Antibody variants against methionine sulfoxide reductase MsrB

The antibody Fv studied here covers a patch of peptide methionine sulfoxide reductase MsrB made up of a loop rich in proline and glycine, the neighbouring strands and a small helical edge.

Target sequence: MEKIQKSDEEWKKILTPEQYRITRKRGTEAPFTGKYNRHKEKGVYRCASCGLELFGSETKFDSGSGWPSFWAPVKPENIQTEIDNSLSMERIEARCPRCGAHLGHVFDDGPPPSGKRYCINSAALDFKKKESPRHSP

Starting antibody: VH: EVQLVQSGAEVKKPGSSVKVSCKASGYTFNVYSISWVRQAPGQGLEWMGEIIPNFDIIYYAQKFQGRVTITADESTSTAYMELSSLRSEDTAVYYCARKGEGYGRELAYWGQGTLVTVSS VL: NFMLTQPHSVSESPGKTVTISCTRSSGSSGRSTVQWYQQRPGSAPTTVIYRNTNRPSGVPDRFSGSIDSSSNSASLTISGLKTEDEADYYCQSLDLLRFEDVFGGGTKLTVL

Folding the sequences together gives this model.
Amino acid sequence: MEKIQKSDEEWKKILTPEQYRITRKRGTEAPFTGKYNRHKEKGVYRCASCGLELFGSETKFDSGSGWPSFWAPVKPENIQTEIDNSLSMERIEARCPRCGAHLGHVFDDGPPPSGKRYCINSAALDFKKKESPRHSP
Amino acid sequence: EVQLVQSGAEVKKPGSSVKVSCKASGYTFNVYSISWVRQAPGQGLEWMGEIIPNFDIIYYAQKFQGRVTITADESTSTAYMELSSLRSEDTAVYYCARKGEGYGRELAYWGQGTLVTVSS
Amino acid sequence: NFMLTQPHSVSESPGKTVTISCTRSSGSSGRSTVQWYQQRPGSAPTTVIYRNTNRPSGVPDRFSGSIDSSSNSASLTISGLKTEDEADYYCQSLDLLRFEDVFGGGTKLTVL
Repeated sequence: MEKIQKSDEEWKKILTPEQYRITRKRGTEAPFTGKYNRHKEKGVYRCASCGLELFGSETKFDSGSGWPSFWAPVKPENIQTEIDNSLSMERIEARCPRCGAHLGHVFDDGPPPSGKRYCINSAALDFKKKESPRHSP
Repeated sequence: EVQLVQSGAEVKKPGSSVKVSCKASGYTFNVYSISWVRQAPGQGLEWMGEIIPNFDIIYYAQKFQGRVTITADESTSTAYMELSSLRSEDTAVYYCARKGEGYGRELAYWGQGTLVTVSS
Repeated sequence: NFMLTQPHSVSESPGKTVTISCTRSSGSSGRSTVQWYQQRPGSAPTTVIYRNTNRPSGVPDRFSGSIDSSSNSASLTISGLKTEDEADYYCQSLDLLRFEDVFGGGTKLTVL
């Protein structure tokens, strides 16, 4: 995977203030406020910063947490994990492996088949609707 | 009832490969992952990896990365584990296992085990 | 790397109580639940505790699980010990950093 490296100033010009706060400064959106929290359309959720495909709609579920939740990424390698000690407890941060964007966290309380819950900020995602087949007359 | 039935015991030479099958029945194959766990004689349990069928999502233990290949055939409800470049320390019983219903994290259903013996 | 440490062996008399510890190594991958398995010679493991404290159907209530966040450990407690409880016991948890299930080294329980 070819990595994307940009300066902090370059990211500020490309991202909205909220996207920048979440993905570059490791912020967290308030629960139940993100545009994808209750979103149910079929398609792919991409990294808001670089466009890497992260999660498919088929893995999205309602966790009741107030954040978009997925039980698996499109590919295991499309999510990078790191230890996060920021709240006097260990959590596992989920990051975009291509551009380093902070996405959210991973927990072991998800549904089958994976048993994992990727708890992701809406501001870190950009949804692309699945194109429907078309019939020619 | 959930059942996992594995292929029979094998005797292998060092440097060869082995492929163990695990046929699942009694549930919808794609709803659960299949895990592979081995146990050398007199030793503990060692997780090797897991596959989520239908999504082709596969996790490998770092220790086995590059030597293990886990696959599944949805049409026959069968998972496979192939271990290459066998050594004597790979002599073990190899299990497939499935997690419990709902949000269970436990390996609730186990195959009968497949003894693989690696000897020169 | 993420490791789960168990005592190699424990022993106790019938009717007594035994506790088997499972300690997670430093630098671990966050707070994942702990499962416990019983294994008799020649058999596949069977679950006695999952998600820290839950017993599957058919497991006697004299088996209990607990966690201690301050010592980063889990325990399996077997009260009213019976000779049939003699077996190997394994703890297991998920390394969320590497997406690997990890087993402890196992504990041989002898009932004297």

All structures and binding outcomes here are computed predictions, not measurements. Numbering runs sequentially along each chain rather than following an antibody scheme. Each mutant is made from, and compared with, the best design so far, called the reference.

Does heavy-chain Tyr32Arg give tighter, looser or similar binding?

Prediction: Similar, so the reference stays. At this CDR-H1 position, both tyrosine and arginine rest against target Pro112. The hydrocarbon stem of arginine can probably stand in for the ring.

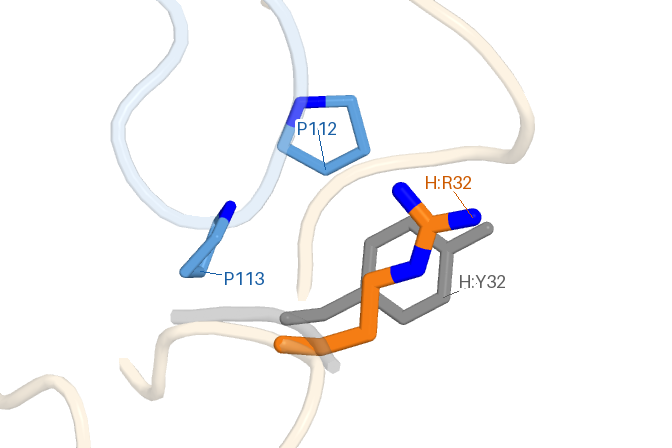
Heavy-chain Tyr32Arg beside target Pro112 and Pro113, with the old side chain gray, the new one orange and target residues blue. These views use one predicted model apiece and draw its polar contacts as dashes; the text follows the consensus of the predictions, so the two can differ.

Does heavy-chain Glu50Arg make the antibody bind better?

Prediction: No, it binds far worse. In the reference, this CDR-H2 glutamate forms a salt bridge with target Lys116. The mutant cannot be placed reliably on the target, plausibly because arginine turns that attraction into repulsion.

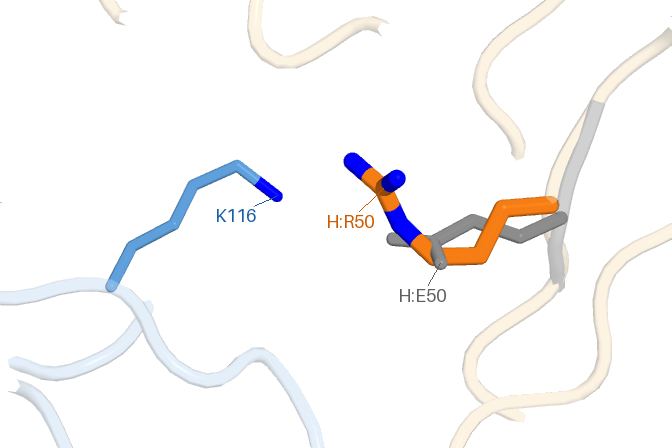
Heavy-chain Glu50Arg, laid onto the earlier design's pose, beside target Lys116.

Are heavy-chain Val31Ser and Tyr103Thr, together with light-chain Leu96Asn, favourable or unfavourable for binding?

Prediction: Favourable, and this mutant becomes the reference. In CDR-L3, light-chain Leu96 lies against target Ile92, Val106, Phe107 and Asp108, whereas asparagine meets target Ile83 and hydrogen-bonds to Glu90. Heavy-chain Thr103 in CDR-H3 keeps contact with target Asp109 and Gly110 but not Pro111, while heavy-chain position 31 only grazes the target either way. Nearby, heavy-chain Ser33 gains hydrogen bonds to the backbone of target Pro113. No single change can take the credit.

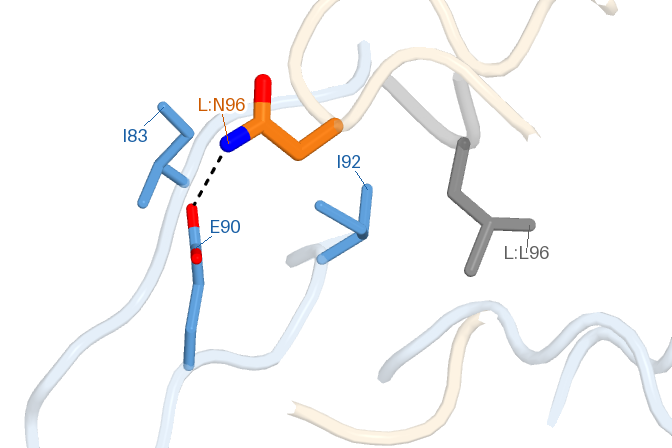
Light-chain Leu96Asn with target Ile83, Glu90 and Ile92, the old binder laid onto the new pose.

What is the verdict on heavy-chain Ser33Ile with light-chain Phe99Ser: tighter, looser or the same?

Prediction: Far looser, with no dependable bound structure. Isoleucine lacks the hydroxyl that heavy-chain Ser33 offers to the backbone of target Pro113. In CDR-L3, serine removes a ring that, in this reference, contacts target Ile92, Val106, Phe107 and Lys116. Either loss could be responsible.

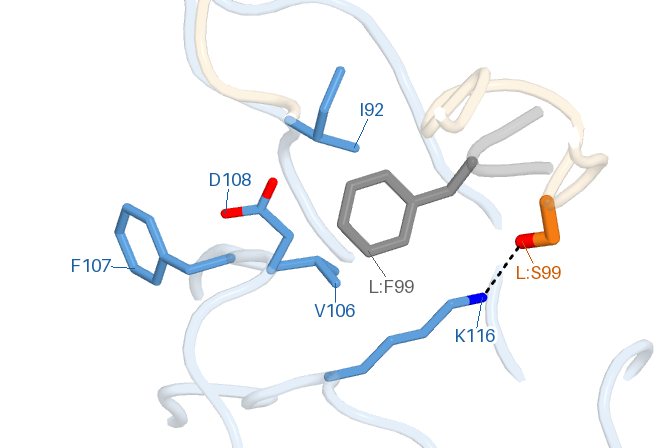
Light-chain Phe99Ser with target Ile92, Val106, Phe107, Asp108 and Lys116.

Does heavy-chain Lys99Leu improve binding?

Prediction: Yes, greatly, and the change is carried forward. The CDR-H3 lysine lies along target Pro112, Ser114 and Gly115, while leucine touches only Ser114. Across the interface, light-chain Ser29 and Leu97 gain contact with target Ile92, and the backbone of light-chain Gly30 bonds to target Glu90. Leucine may help by sparing the cost of burying a charge against an uncharged stretch of loop.

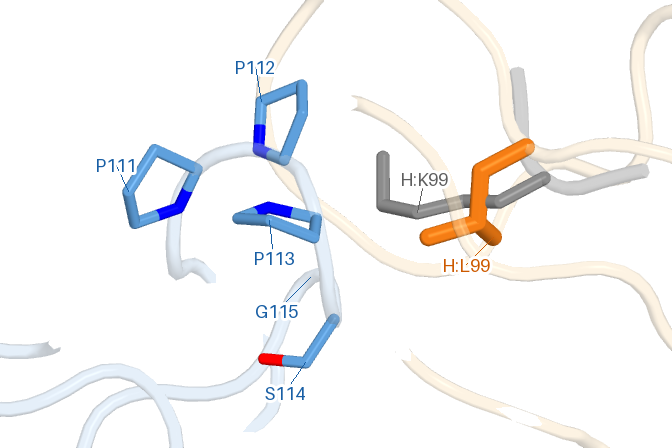
Heavy-chain Lys99Leu beside the target stretch from Pro111 to Gly115.

Is heavy-chain Glu50Trp favourable or unfavourable?

Prediction: Strongly unfavourable. Tryptophan reaches target Ser114 but gives up the salt bridge to Lys116. Since arginine also fares badly here, the position seems to prefer a negative charge, a smaller side chain or both.

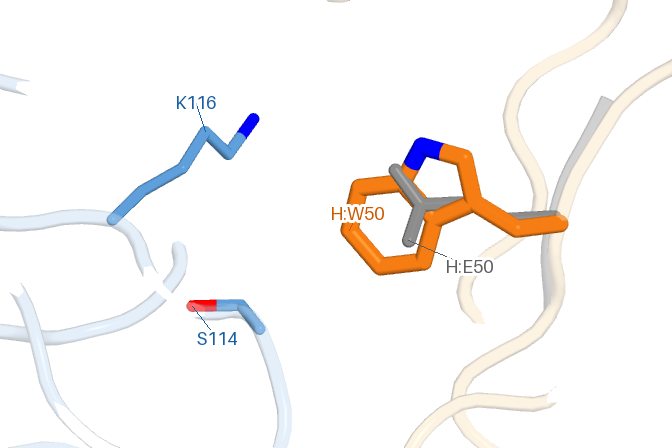
Heavy-chain Glu50Trp with target Ser114 and Lys116.

Is binding tighter, looser or unchanged with heavy-chain Leu99Ser and light-chain Leu97Glu?

Prediction: Far looser. Light-chain Leu97 in CDR-L3 spans target strand residues Thr81, Glu82, Ile83 and Ile92, and its backbone bonds to Thr81. Glutamate retains only the contact with target Ile83, perhaps because an acid suits neither the isoleucines nor Glu82. Heavy-chain Ser99 scarcely reaches the target, and the salt bridge from heavy-chain Glu50 disappears, so both changes may contribute.

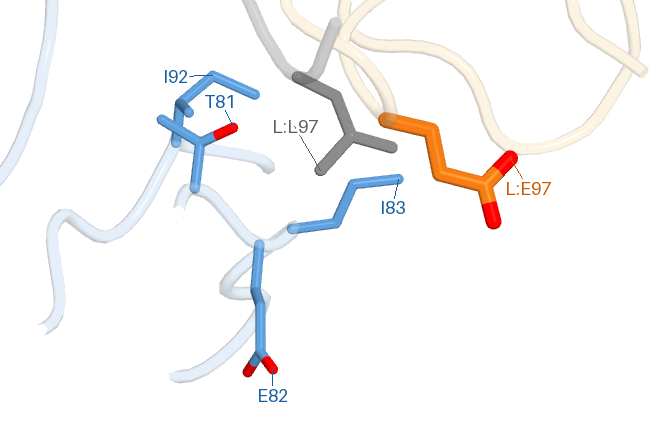
Light-chain Leu97Glu with target Thr81, Glu82, Ile83 and Ile92.

Does heavy-chain Thr103Tyr strengthen binding?

Prediction: No, binding stays about the same, and threonine is kept. Restoring tyrosine extends the contact from target Gly110 to Asp109 and Pro111 as well. Touching more of this loop brings no evident benefit.

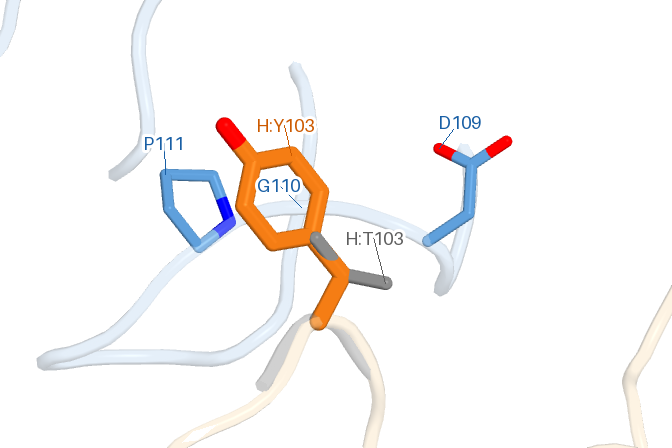
Heavy-chain Thr103Tyr with target Asp109, Gly110 and Pro111.

Is the pairing of light-chain Arg31Tyr and Leu94Ile favourable or unfavourable?

Prediction: Unfavourable. In CDR-L1, tyrosine keeps arginine's contact with target Met89 and adds Arg91. In CDR-L3, isoleucine holds on to target Asp108 but loses Lys116. Light-chain Ser29 and Leu97 also part from target Ile92, suggesting disturbed packing that cannot be assigned to either change alone.

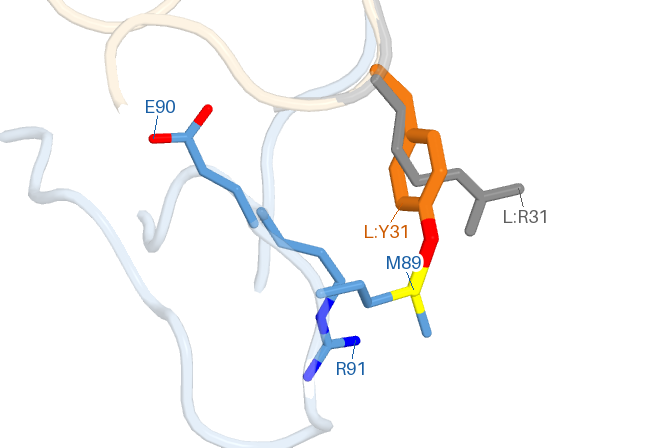
Light-chain Arg31Tyr with target Met89, Glu90 and Arg91.

Do heavy-chain Gly104Glu and light-chain Gly27Arg leave binding tighter, looser or the same?

Prediction: Far looser, and the bound arrangement is uncertain. In the reference, heavy-chain Gly104 in CDR-H3 hydrogen-bonds backbone to backbone with target Gly110, while light-chain Gly27 merely brushes target Ile83 and Glu90. Each change adds bulk and charge where there may be little room.

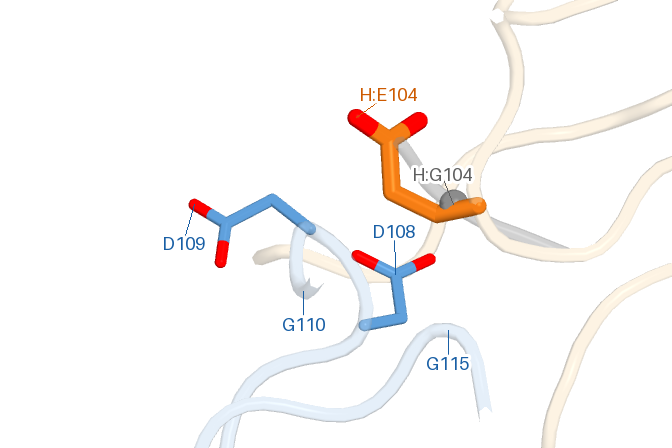
Heavy-chain Gly104Glu with target Asp108, Asp109, Gly110 and Gly115.

Does heavy-chain Gly104Glu on its own make the antibody bind better?

Prediction: No, it binds far worse, again without a trustworthy complex. This change is therefore enough for a large predicted loss. The close backbone approach to target Gly110 probably leaves no space for a side chain, and target Asp108 and Asp109 may repel another acid.

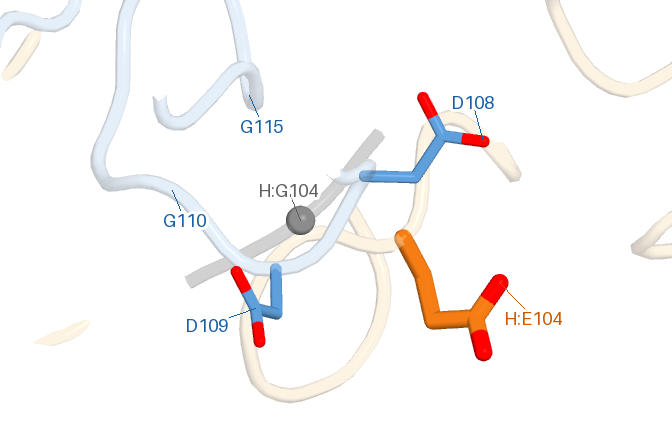
Heavy-chain Gly104Glu alone, beside target Asp108, Asp109, Gly110 and Gly115.

Are heavy-chain Thr103Asn and Gly104Tyr, combined with light-chain Gly30Gln, favourable or unfavourable?

Prediction: Strongly unfavourable, and no reliable placement emerges. In the reference, both heavy-chain residues meet target Gly110, and the backbone of light-chain Gly30 bonds to target Glu90. The result fits a need for glycine at heavy-chain position 104, although the other changes may share the blame.

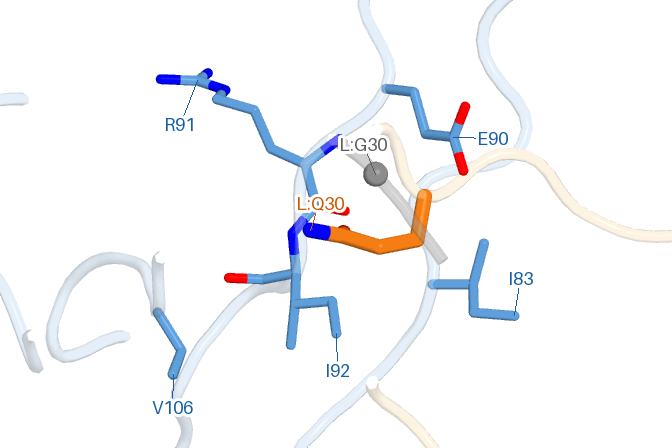
Light-chain Gly30Gln with target Ile83, Glu90, Arg91, Ile92 and Val106.

What is the verdict on heavy-chain Tyr59Asp with light-chain Asn96Gly: tighter, looser or the same?

Prediction: Looser. The CDR-H2 aspartate preserves contact with target Pro76 and adds a salt bridge to Lys116. Glycine trades the asparagine's current contact with target Ile92 for a backbone hydrogen bond to Thr81, and light-chain Phe99 separates from target Lys116. The new polar bonds apparently do not repay the lost packing.

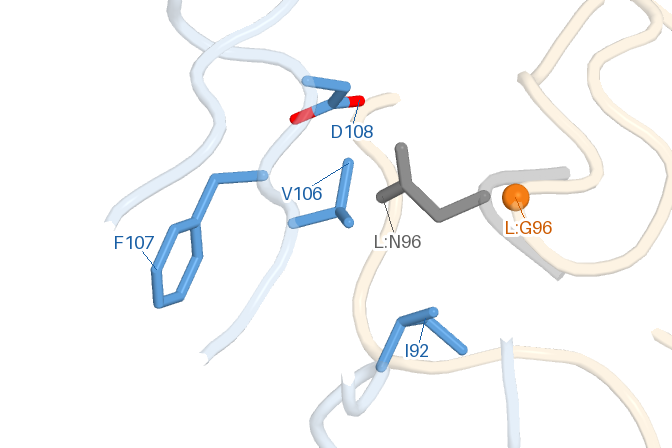
Light-chain Asn96Gly with target Ile92, Val106, Phe107 and Asp108.

Do light-chain Asn96Leu and Phe99Gln improve binding?

Prediction: Yes, binding goes up, and this mutant becomes the reference. Where asparagine touches only target Ile92, the restored leucine also covers Val106, Phe107 and Asp108, a largely hydrophobic patch. Glutamine replaces a ring resting on target Thr81, Lys116 and Tyr118, and hydrogen-bonds to the latter two. Each side chain seems suited to its surroundings, though their effects are not separated.

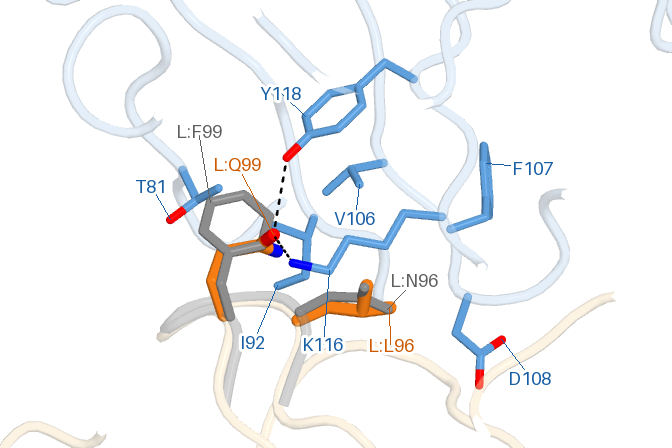
Light-chain Asn96Leu and Phe99Gln with target Thr81, Ile92, Val106, Phe107, Asp108, Lys116 and Tyr118.

This last mutant is the best overall, with a confidently modelled interface and far better predicted binding than the start. It carries heavy-chain Val31Ser, Lys99Leu and Tyr103Thr, plus light-chain Phe99Gln.

Final antibody: VH: EVQLVQSGAEVKKPGSSVKVSCKASGYTFNSYSISWVRQAPGQGLEWMGEIIPNFDIIYYAQKFQGRVTITADESTSTAYMELSSLRSEDTAVYYCARLGEGTGRELAYWGQGTLVTVSS VL: NFMLTQPHSVSESPGKTVTISCTRSSGSSGRSTVQWYQQRPGSAPTTVIYRNTNRPSGVPDRFSGSIDSSSNSASLTISGLKTEDEADYYCQSLDLLRQEDVFGGGTKLTVL

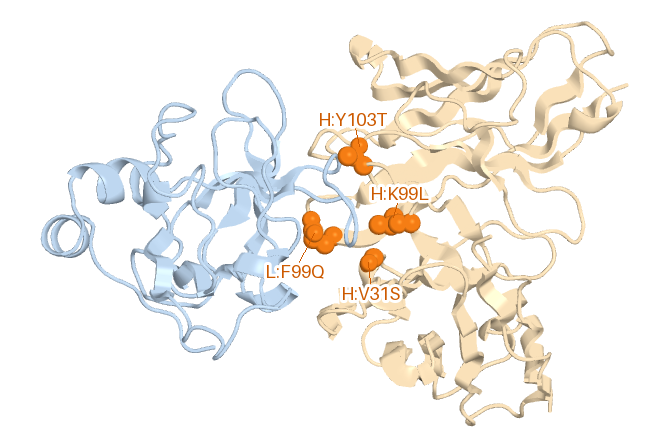
The whole final complex, with the target pale blue, the antibody pale orange and side chains that differ from the start as orange spheres.

Along the target loop from Gly110 to Ser114, the predictions favour a close backbone fit through heavy-chain Gly104 and Ser33, with leucine rather than lysine at heavy-chain position 99. They also favour heavy-chain Glu50, although its salt bridge to target Lys116 is not evident in the final model. Heavy-chain positions 32 and 103 appear more tolerant.

On the target strands, where the evidence comes from combined changes, the predictions favour hydrophobic light-chain Leu96 and Leu97 around target Ile92, and a hydrogen-bonding light-chain Gln99 toward target Tyr118 and nearby Lys116. They argue against large or positive residues at heavy-chain position 50, bulk or acidity at heavy-chain position 104 and, less certainly, an acid at light-chain position 97.